# Mutating a minibinder against a Senna tora B3 protein

The target was a B3 domain-containing protein from Senna tora.

Target sequence: MGEANAGRTEPLLLPWEMKRKIQDEMGGFEIKLLLEKQLFPTDLCSKHNRFSIPINKISKEFLREEEKKVLETRSGDGNKLGGIRVKIVDPCLREYDSLLEKWAITSPIYNLTHQWISVVQDNQFQCDDAVQLWSFRVPHDELCFALVVPLRSSDPSDCI

Starting minibinder: QESLEELKKTEVYKKFMEKLKELEKKDPDKAEDIAEMHKEHPPYNIEALKNALFELEEYIKKQ

Here is the predicted structure of the unmutated complex.
């Protein structure tokens, strides 16, 4: 099995360790690959602290109707909370707290904020790194995300 | 769906850029952020551009 292509079977391939983390440790279900993207400069900027998710490139429905309604409520709109609290699991299986929110000053995107810059720093992400964003649910139907680096070495020693 | 070059010829686009320049005077870091994200996620039709202008105007008012 050659390293060049053998371990990169297209978007249905979730690394075994991540699958165990999600299913066995977190009770995860409804695991879906949503998109693969290269990280933008704005995804890496500590000042902005967000990961942008272009809505028109998401390949699967991953939100409940009530969650969609929450995301349509703007931050600062009569003091309503405009986002959904989620967990992110990084490539090294670390858990982070984040907020999923919708942004409309551009084409429609979702943003993952809060601890996103910690995810960048802990994984030493750089511009043009490719990542896959997966969604899943944990009891009681709470939304979570996992990040997978399809071309990164599977050397766990890089995960401190 | 309109091409980005066609969208750039619209009055909505010109007004968006004018408002972004206005924001730059009040909050240059946010204006730079919006400008960079607009390059990364450009509006794909006139409706998205009109909504982006509305949201930018609302953001400026709340400064």
């Amino acid at each position: 099995m050659g390293e060049a292509n053998a371990g990169r079977t297209e978007p249905l391939l979730l690394p075994w360790e991540m699958k165990r983390k999600i299913q066995d440790e977190m009770g995860g279900f409804e695991i879906k690959l949503l998109l693969e993207k290269q990280l933008f400069p704005t995804d890496l900027c500590s000042k902005h602290n967000r990961f942008s998710i272009p809505i028109n490139k998401i390949s699967k429905e991953f939100l409940r109707e009530e969650e969609k309604k929450v995301l349509e409520t703007r931050s600062g709109d009569g003091n309503k909370l405009g986002g959904i609290r989620v967990k992110i699991v990084d490539p090294c299986l670390r858990e982070y707290d984040s907020l999923l929110e919708k942004w409309a000053i551009t084409s429609p995107i979702y943003n993952l904020t809060h601890q996103w810059i910690s995810v960048v720093q802990d994984n030493q992400f750089q511009c043009d790194d490719a990542v896959q964003l997966w969604s899943f649910r944990v009891p009681h139907d709470e939304l979570c995300f996992a990040l997978v680096v399809p071309l990164r070495s599977s050397d766990p020693s890089d995960c401190i | 769906q309109e091409s980005l070059e066609e969208l750039k010829k619209t009055e909505v686009y010109k007004k968006f850029m004018e408002k972004l320049k206005e924001l730059e005077k009040k909050d240059p870091d946010k204006a730079e952020d919006i400008a960079e994200m607009h390059k990364e996620h450009p509006p794909y039709n006139i409706e998205a551009l009109k909504n982006a202008l509305f949201e930018l105007e609302e953001y400026i008012k709340k400064q």

All structures and outcomes here were predicted, not measured, and real binding may differ.

## 1. H41L

Under H41L, the binder's predicted affinity moved downward. From a binder loop, histidine had nestled against target F40, S52, P54 and I109 and hydrogen-bonded to S52. Leucine kept the backbone bonds to target S107 but lost S52 and I109, suggesting that hydrophobicity alone was insufficient.

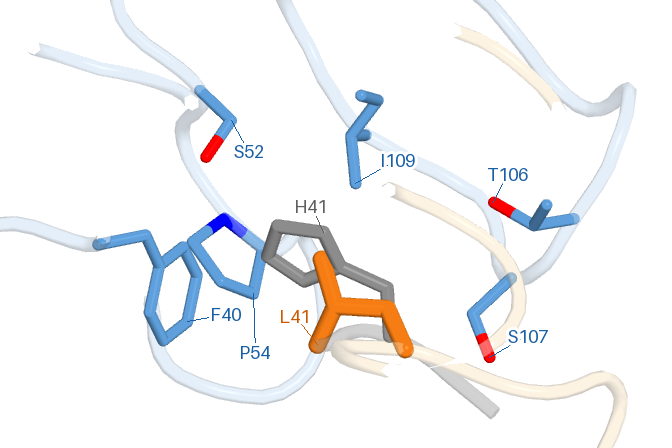
H41L, with the old side chain gray, the new one orange, and target residues including F40, S52 and P54 blue. Here and below, any dashes link polar atoms that lie close in one sampled model; a bond that most other predictions lack is treated as absent in the text.

## 2. H41Y

When it came to H41Y, modelled binding got worse. Tyrosine preserved histidine's contacts and added a hydrogen bond to target K37, so the contacts did not explain the decline.

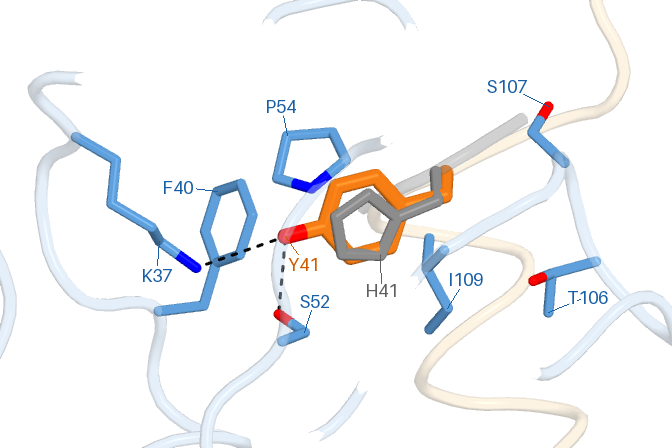
H41Y beside target K37, F40 and S52.

## 3. E40V and F54Q

In our computational screen, E40V with F54Q was predicted to weaken binding. Binder E40, in helix 3, had hydrogen-bonded to the side chain and backbone of target T42; valine only leaned on target F40. Those missing bonds probably mattered, although F54Q also removed a faint contact with target R74.

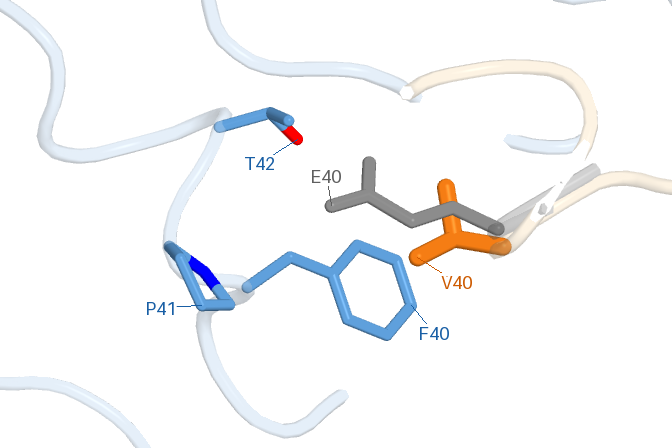
E40V near target F40, P41 and T42.

## 4. A52L

The model said A52L weakened the interface. This helix 4 position still met target I105, but binder F16 and H38 lost their hold on that residue. The larger side chain may have crowded its neighbors.

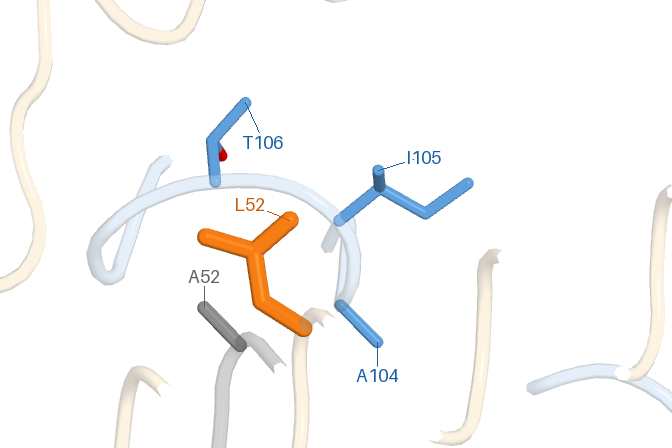
A52L facing target A104, I105 and T106.

## 5. D33Y and A48V

Under D33Y and A48V, computed affinity rose, and this mutant became the incumbent. In helix 3, tyrosine traded a salt bridge with target R50 for a hydrogen bond, kept target H48 and reached T42 and W103. In helix 4, valine met target S107 and P108, where alanine had made no lasting contact. Either patch of added packing could have helped.

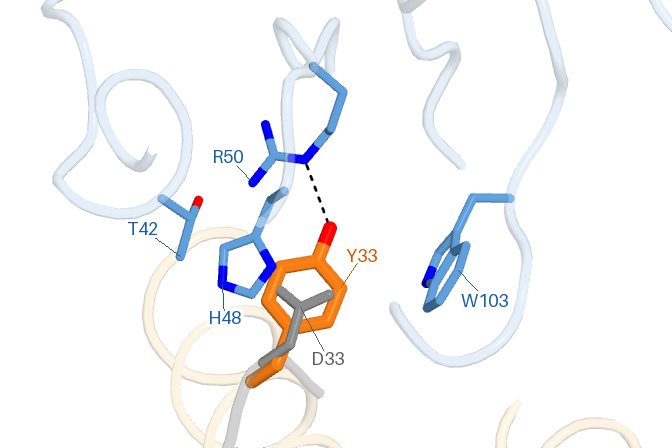
D33Y among target T42, H48, R50 and W103.

## 6. E40A and E58Q

With E40A and E58Q, predicted binding got much worse. Alanine, like valine, touched target F40 but could not supply the hydrogen bonds to T42. Binder position 58 had no stable partner before or after, making E40A the likelier cause.

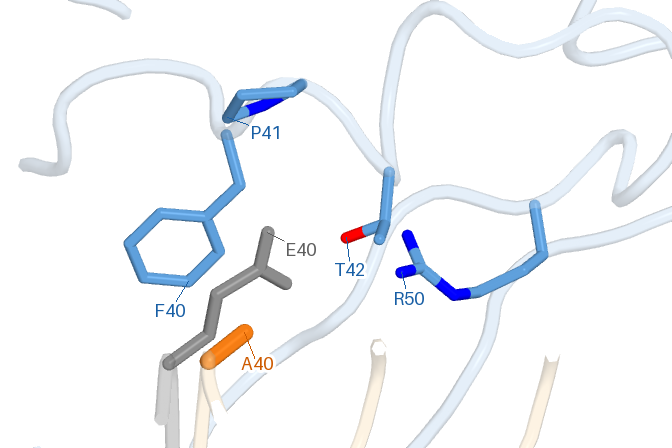
E40A beside target F40 and T42.

## 7. E40D, Y44E and Y59F

Together, E40D, Y44E and Y59F were predicted to weaken binding. The shorter aspartate bonded to target T42's side chain but missed its backbone. In the binder loop, Y44E exchanged ring contacts with target N56, S107 and P108 for a hydrogen bond to N56. Binder F59 still rested on target I105, pointing suspicion toward the other two mutations.

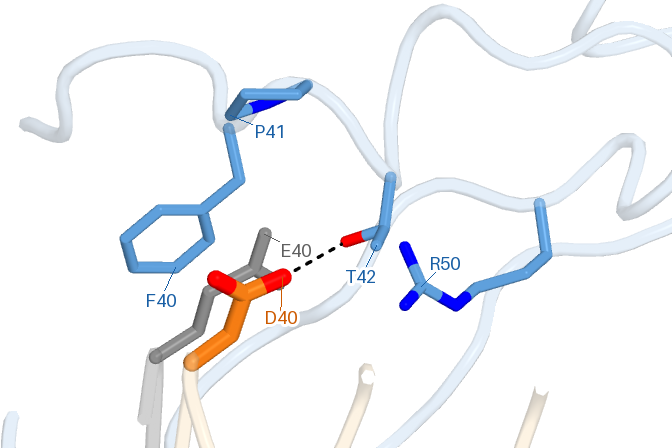
E40D near target F40 and T42.

## 8. D29L, Y44N and E58Y

The model said D29L, Y44N and E58Y greatly weakened the interface. Asparagine only grazed target N56 and S107, and both binder positions 44 and 48 lost target P108, a plausible cause. Binder position 29 remained in marginal contact with target K47, while the new Y58 settled against target R74.

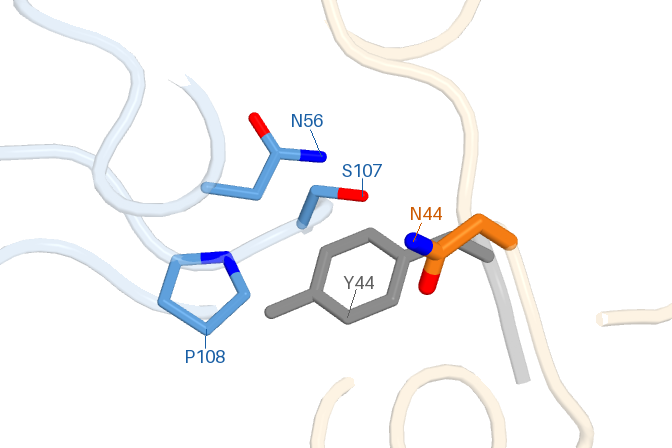
Y44N opposite target N56, S107 and P108.

## 9. Y33W, E55M and L56V

Under Y33W, E55M and L56V, expected affinity fell sharply. Tryptophan retained tyrosine's packing but not its hydrogen bond to target R50. In helix 4, methionine lost target A104 and valine fell short of I105, which binder F16 also released. The blame could not be divided among these losses.

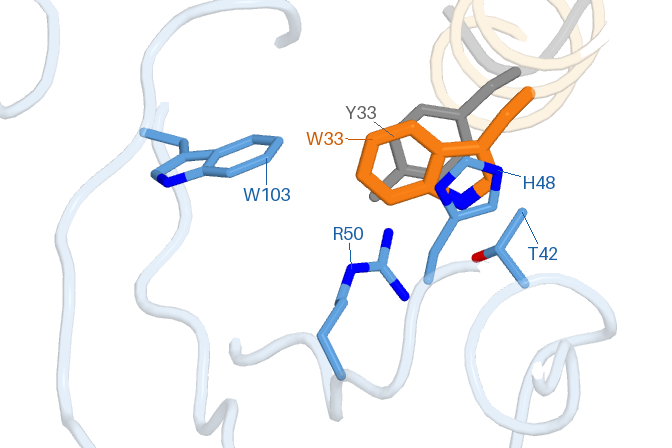
Y33W among target T42, H48, R50 and W103.

## 10. F16W, K30M and H41Y

When it came to F16W, K30M and H41Y, modelled binding got better, and all three joined the incumbent. From helix 2, tryptophan, whose ring carries a donor that phenylalanine lacks, hydrogen-bonded to target I105's backbone and lay against T106. Methionine in helix 3 sat against target W103, which lysine had only skimmed. Binder Y41 again reached target K37 and now also bonded to T106 through its own backbone.

H41Y alone had hurt the starting design, so either its effect depended on the surrounding mutations or its companions outweighed it.

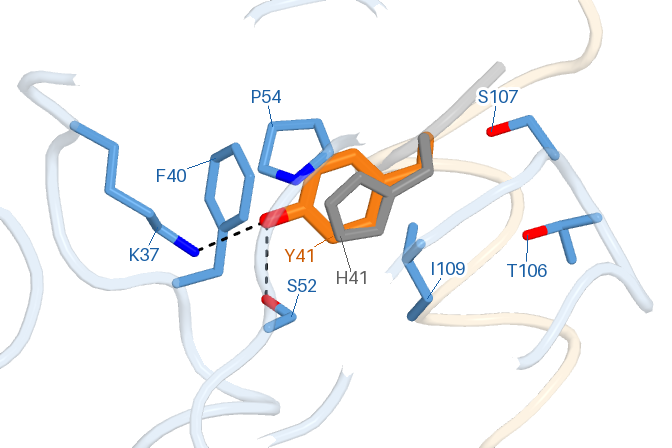
H41Y with target K37, S52, T106 and S107.

## 11. N51T, A52T and L56V

In our screen, N51T, A52T and L56V were predicted to weaken binding severely. The original helix 4 residues had lined the target loop from A104 to T106. The mutant could not be placed reliably, leaving its contacts unknown. All three replacements branch near the backbone, which may have strained the helix or spoiled its fit.

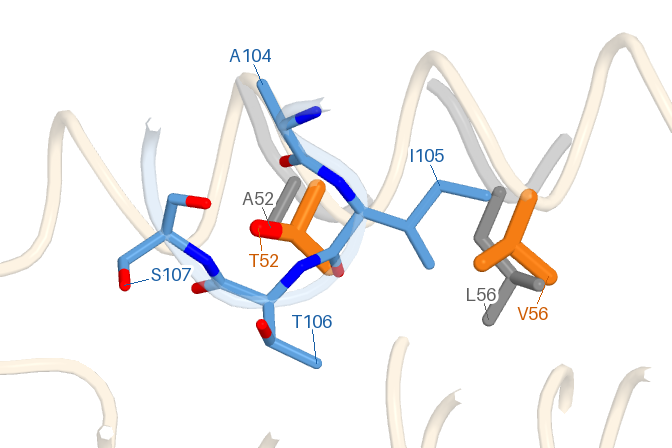
A52T and L56V overlaid on the earlier design's pose, near target A104 to S107.

## 12. E40D and E55I

The model said E40D with E55I weakened the interface substantially. Aspartate again missed target T42's backbone, and isoleucine gave up a salt bridge with target R74. The binder shifted, and its W16 and Y41 lost hydrogen bonds to target I105 and T106, respectively. The glutamates may have helped hold it in register.

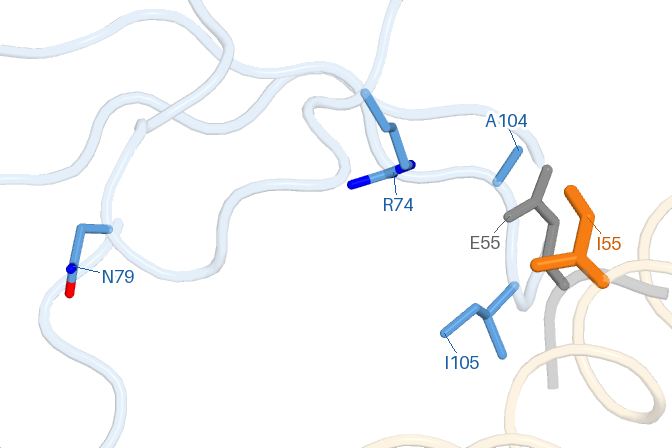
E55I near target R74, A104 and I105.

## 13. E40N and E58P

Under E40N and E58P, predicted affinity dropped steeply. Asparagine made neither of glutamate's bonds to target T42, and binder Y33 lost its bond to target R50. Binder position 58 stayed peripheral, brushing target R74 instead of N79, but proline could have disrupted helix 4.

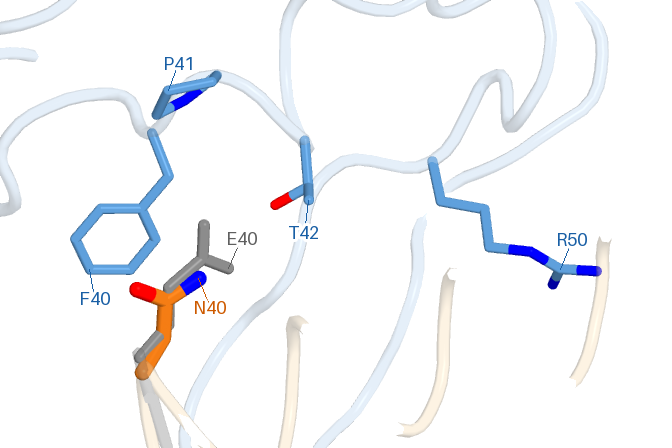
E40N beside target F40, T42 and R50.

## 14. A52G

With A52G, computed binding got better, and glycine was carried forward. Alanine had pressed against target I105 and T106, whereas glycine hardly met A104 and I105. Meanwhile, binder W16 gained packing with target I105, and binder Y59 with target W103. Removing a methyl group apparently let these larger residues settle in, consistent with the setbacks when leucine or threonine sat here.

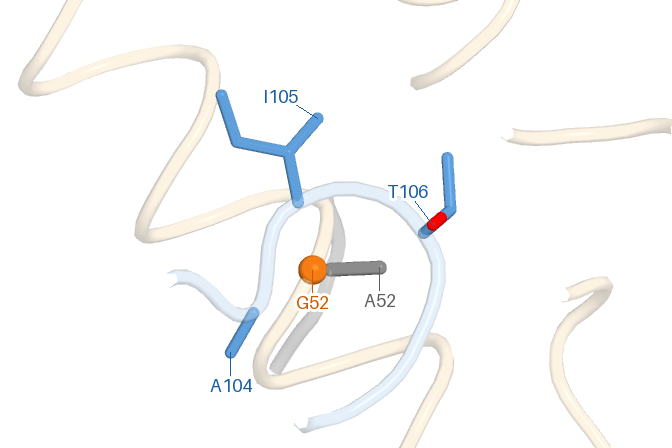
A52G facing target A104, I105 and T106.

## 15. D29E and P43L

D29E with P43L was predicted to weaken binding greatly. Glutamate preserved the salt bridge to target K47. Leucine leaned on target T106, which proline had only brushed, but binder W16 and Y41 lost contacts there, and binder Y44 lost target P108. Replacing the rigid proline may have rearranged the binder loop.

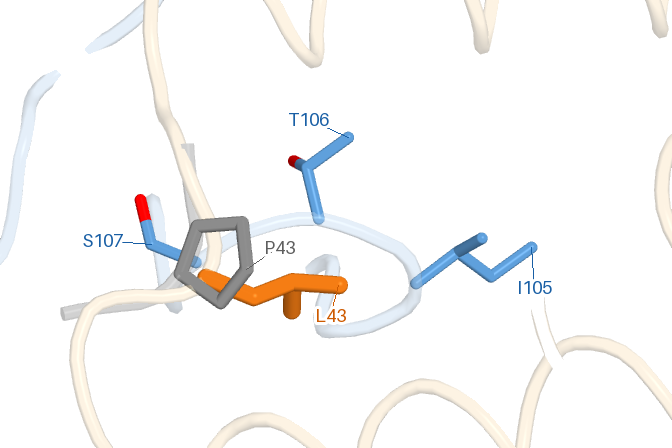
P43L near target I105, T106 and S107.

## 16. Y41R, L56Q and Y59A

The model said Y41R, L56Q and Y59A severely weakened the interface. Binder Y41 had occupied the site around target F40, S52 and P54, while binder L56 and Y59 had covered target I105. No dependable arrangement emerged for the mutant, perhaps because so much nonpolar surface vanished at once.

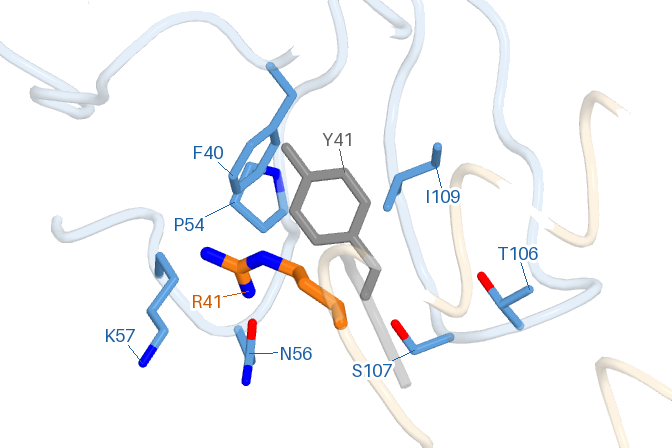
Y41R overlaid on the earlier design's pose, near target F40, P54 and K57.

## 17. K14R, F54K and K62N

Under K14R, F54K and K62N, predicted affinity hardly moved, and the incumbent stayed. Binder position 14 had no lasting target contact either way, and positions 54 and 62 shed only glancing contacts with target R74 and S75. Binder E55 also lost its salt bridge to target R74, suggesting that this bridge was dispensable here.

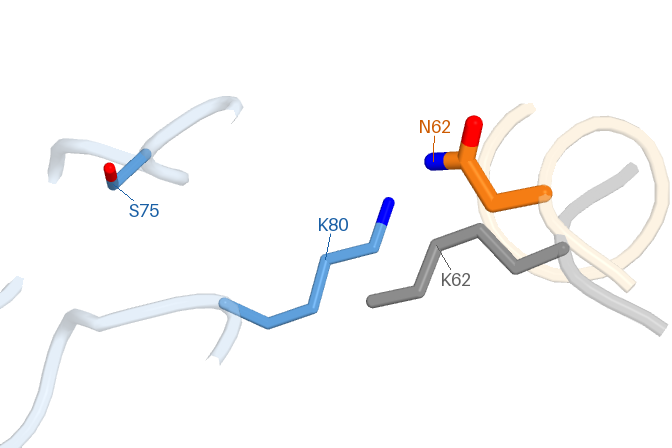
K62N beside target S75 and K80.

## The final design

The best design carried F16W, K30M, D33Y, H41Y, A48V and A52G, and was predicted to bind far better than the starting one.

Final sequence: QESLEELKKTEVYKKWMEKLKELEKKDPDMAEYIAEMHKEYPPYNIEVLKNGLFELEEYIKKQ

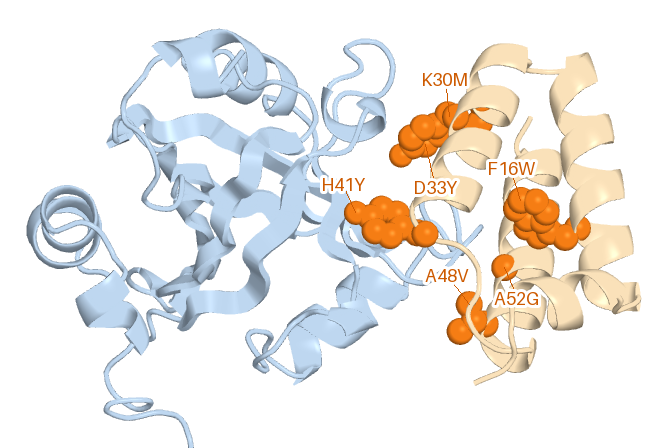
The final complex, with the target pale blue, the binder pale orange and the mutated side chains as orange spheres.

## What this target wants

The predictions favored aromatic and hydrophobic side chains around the target stretch from W103 to P108. Binder M30 and Y59 covered target W103; binder W16, I34, L56 and Y59 surrounded target I105; and binder Y44 and V48 met target S107 and P108. Among these larger residues, binder position 52 did best as glycine.

They also favored well-placed hydrogen bonds: a glutamate at binder position 40, long enough to reach target T42's backbone, and rings with polar groups at binder positions 16, 33 and 41, bonding to target I105, R50 and S52, respectively. Binder D29 and E55 added salt bridges to target K47 and R74, though their value was less clear.

The predictions argued against leucine at binder position 41 and added bulk at 52. Every mutant replacing binder E40, P43, Y44 or L56 also fared worse, although always alongside other mutations, so those residues are sensible ones to keep.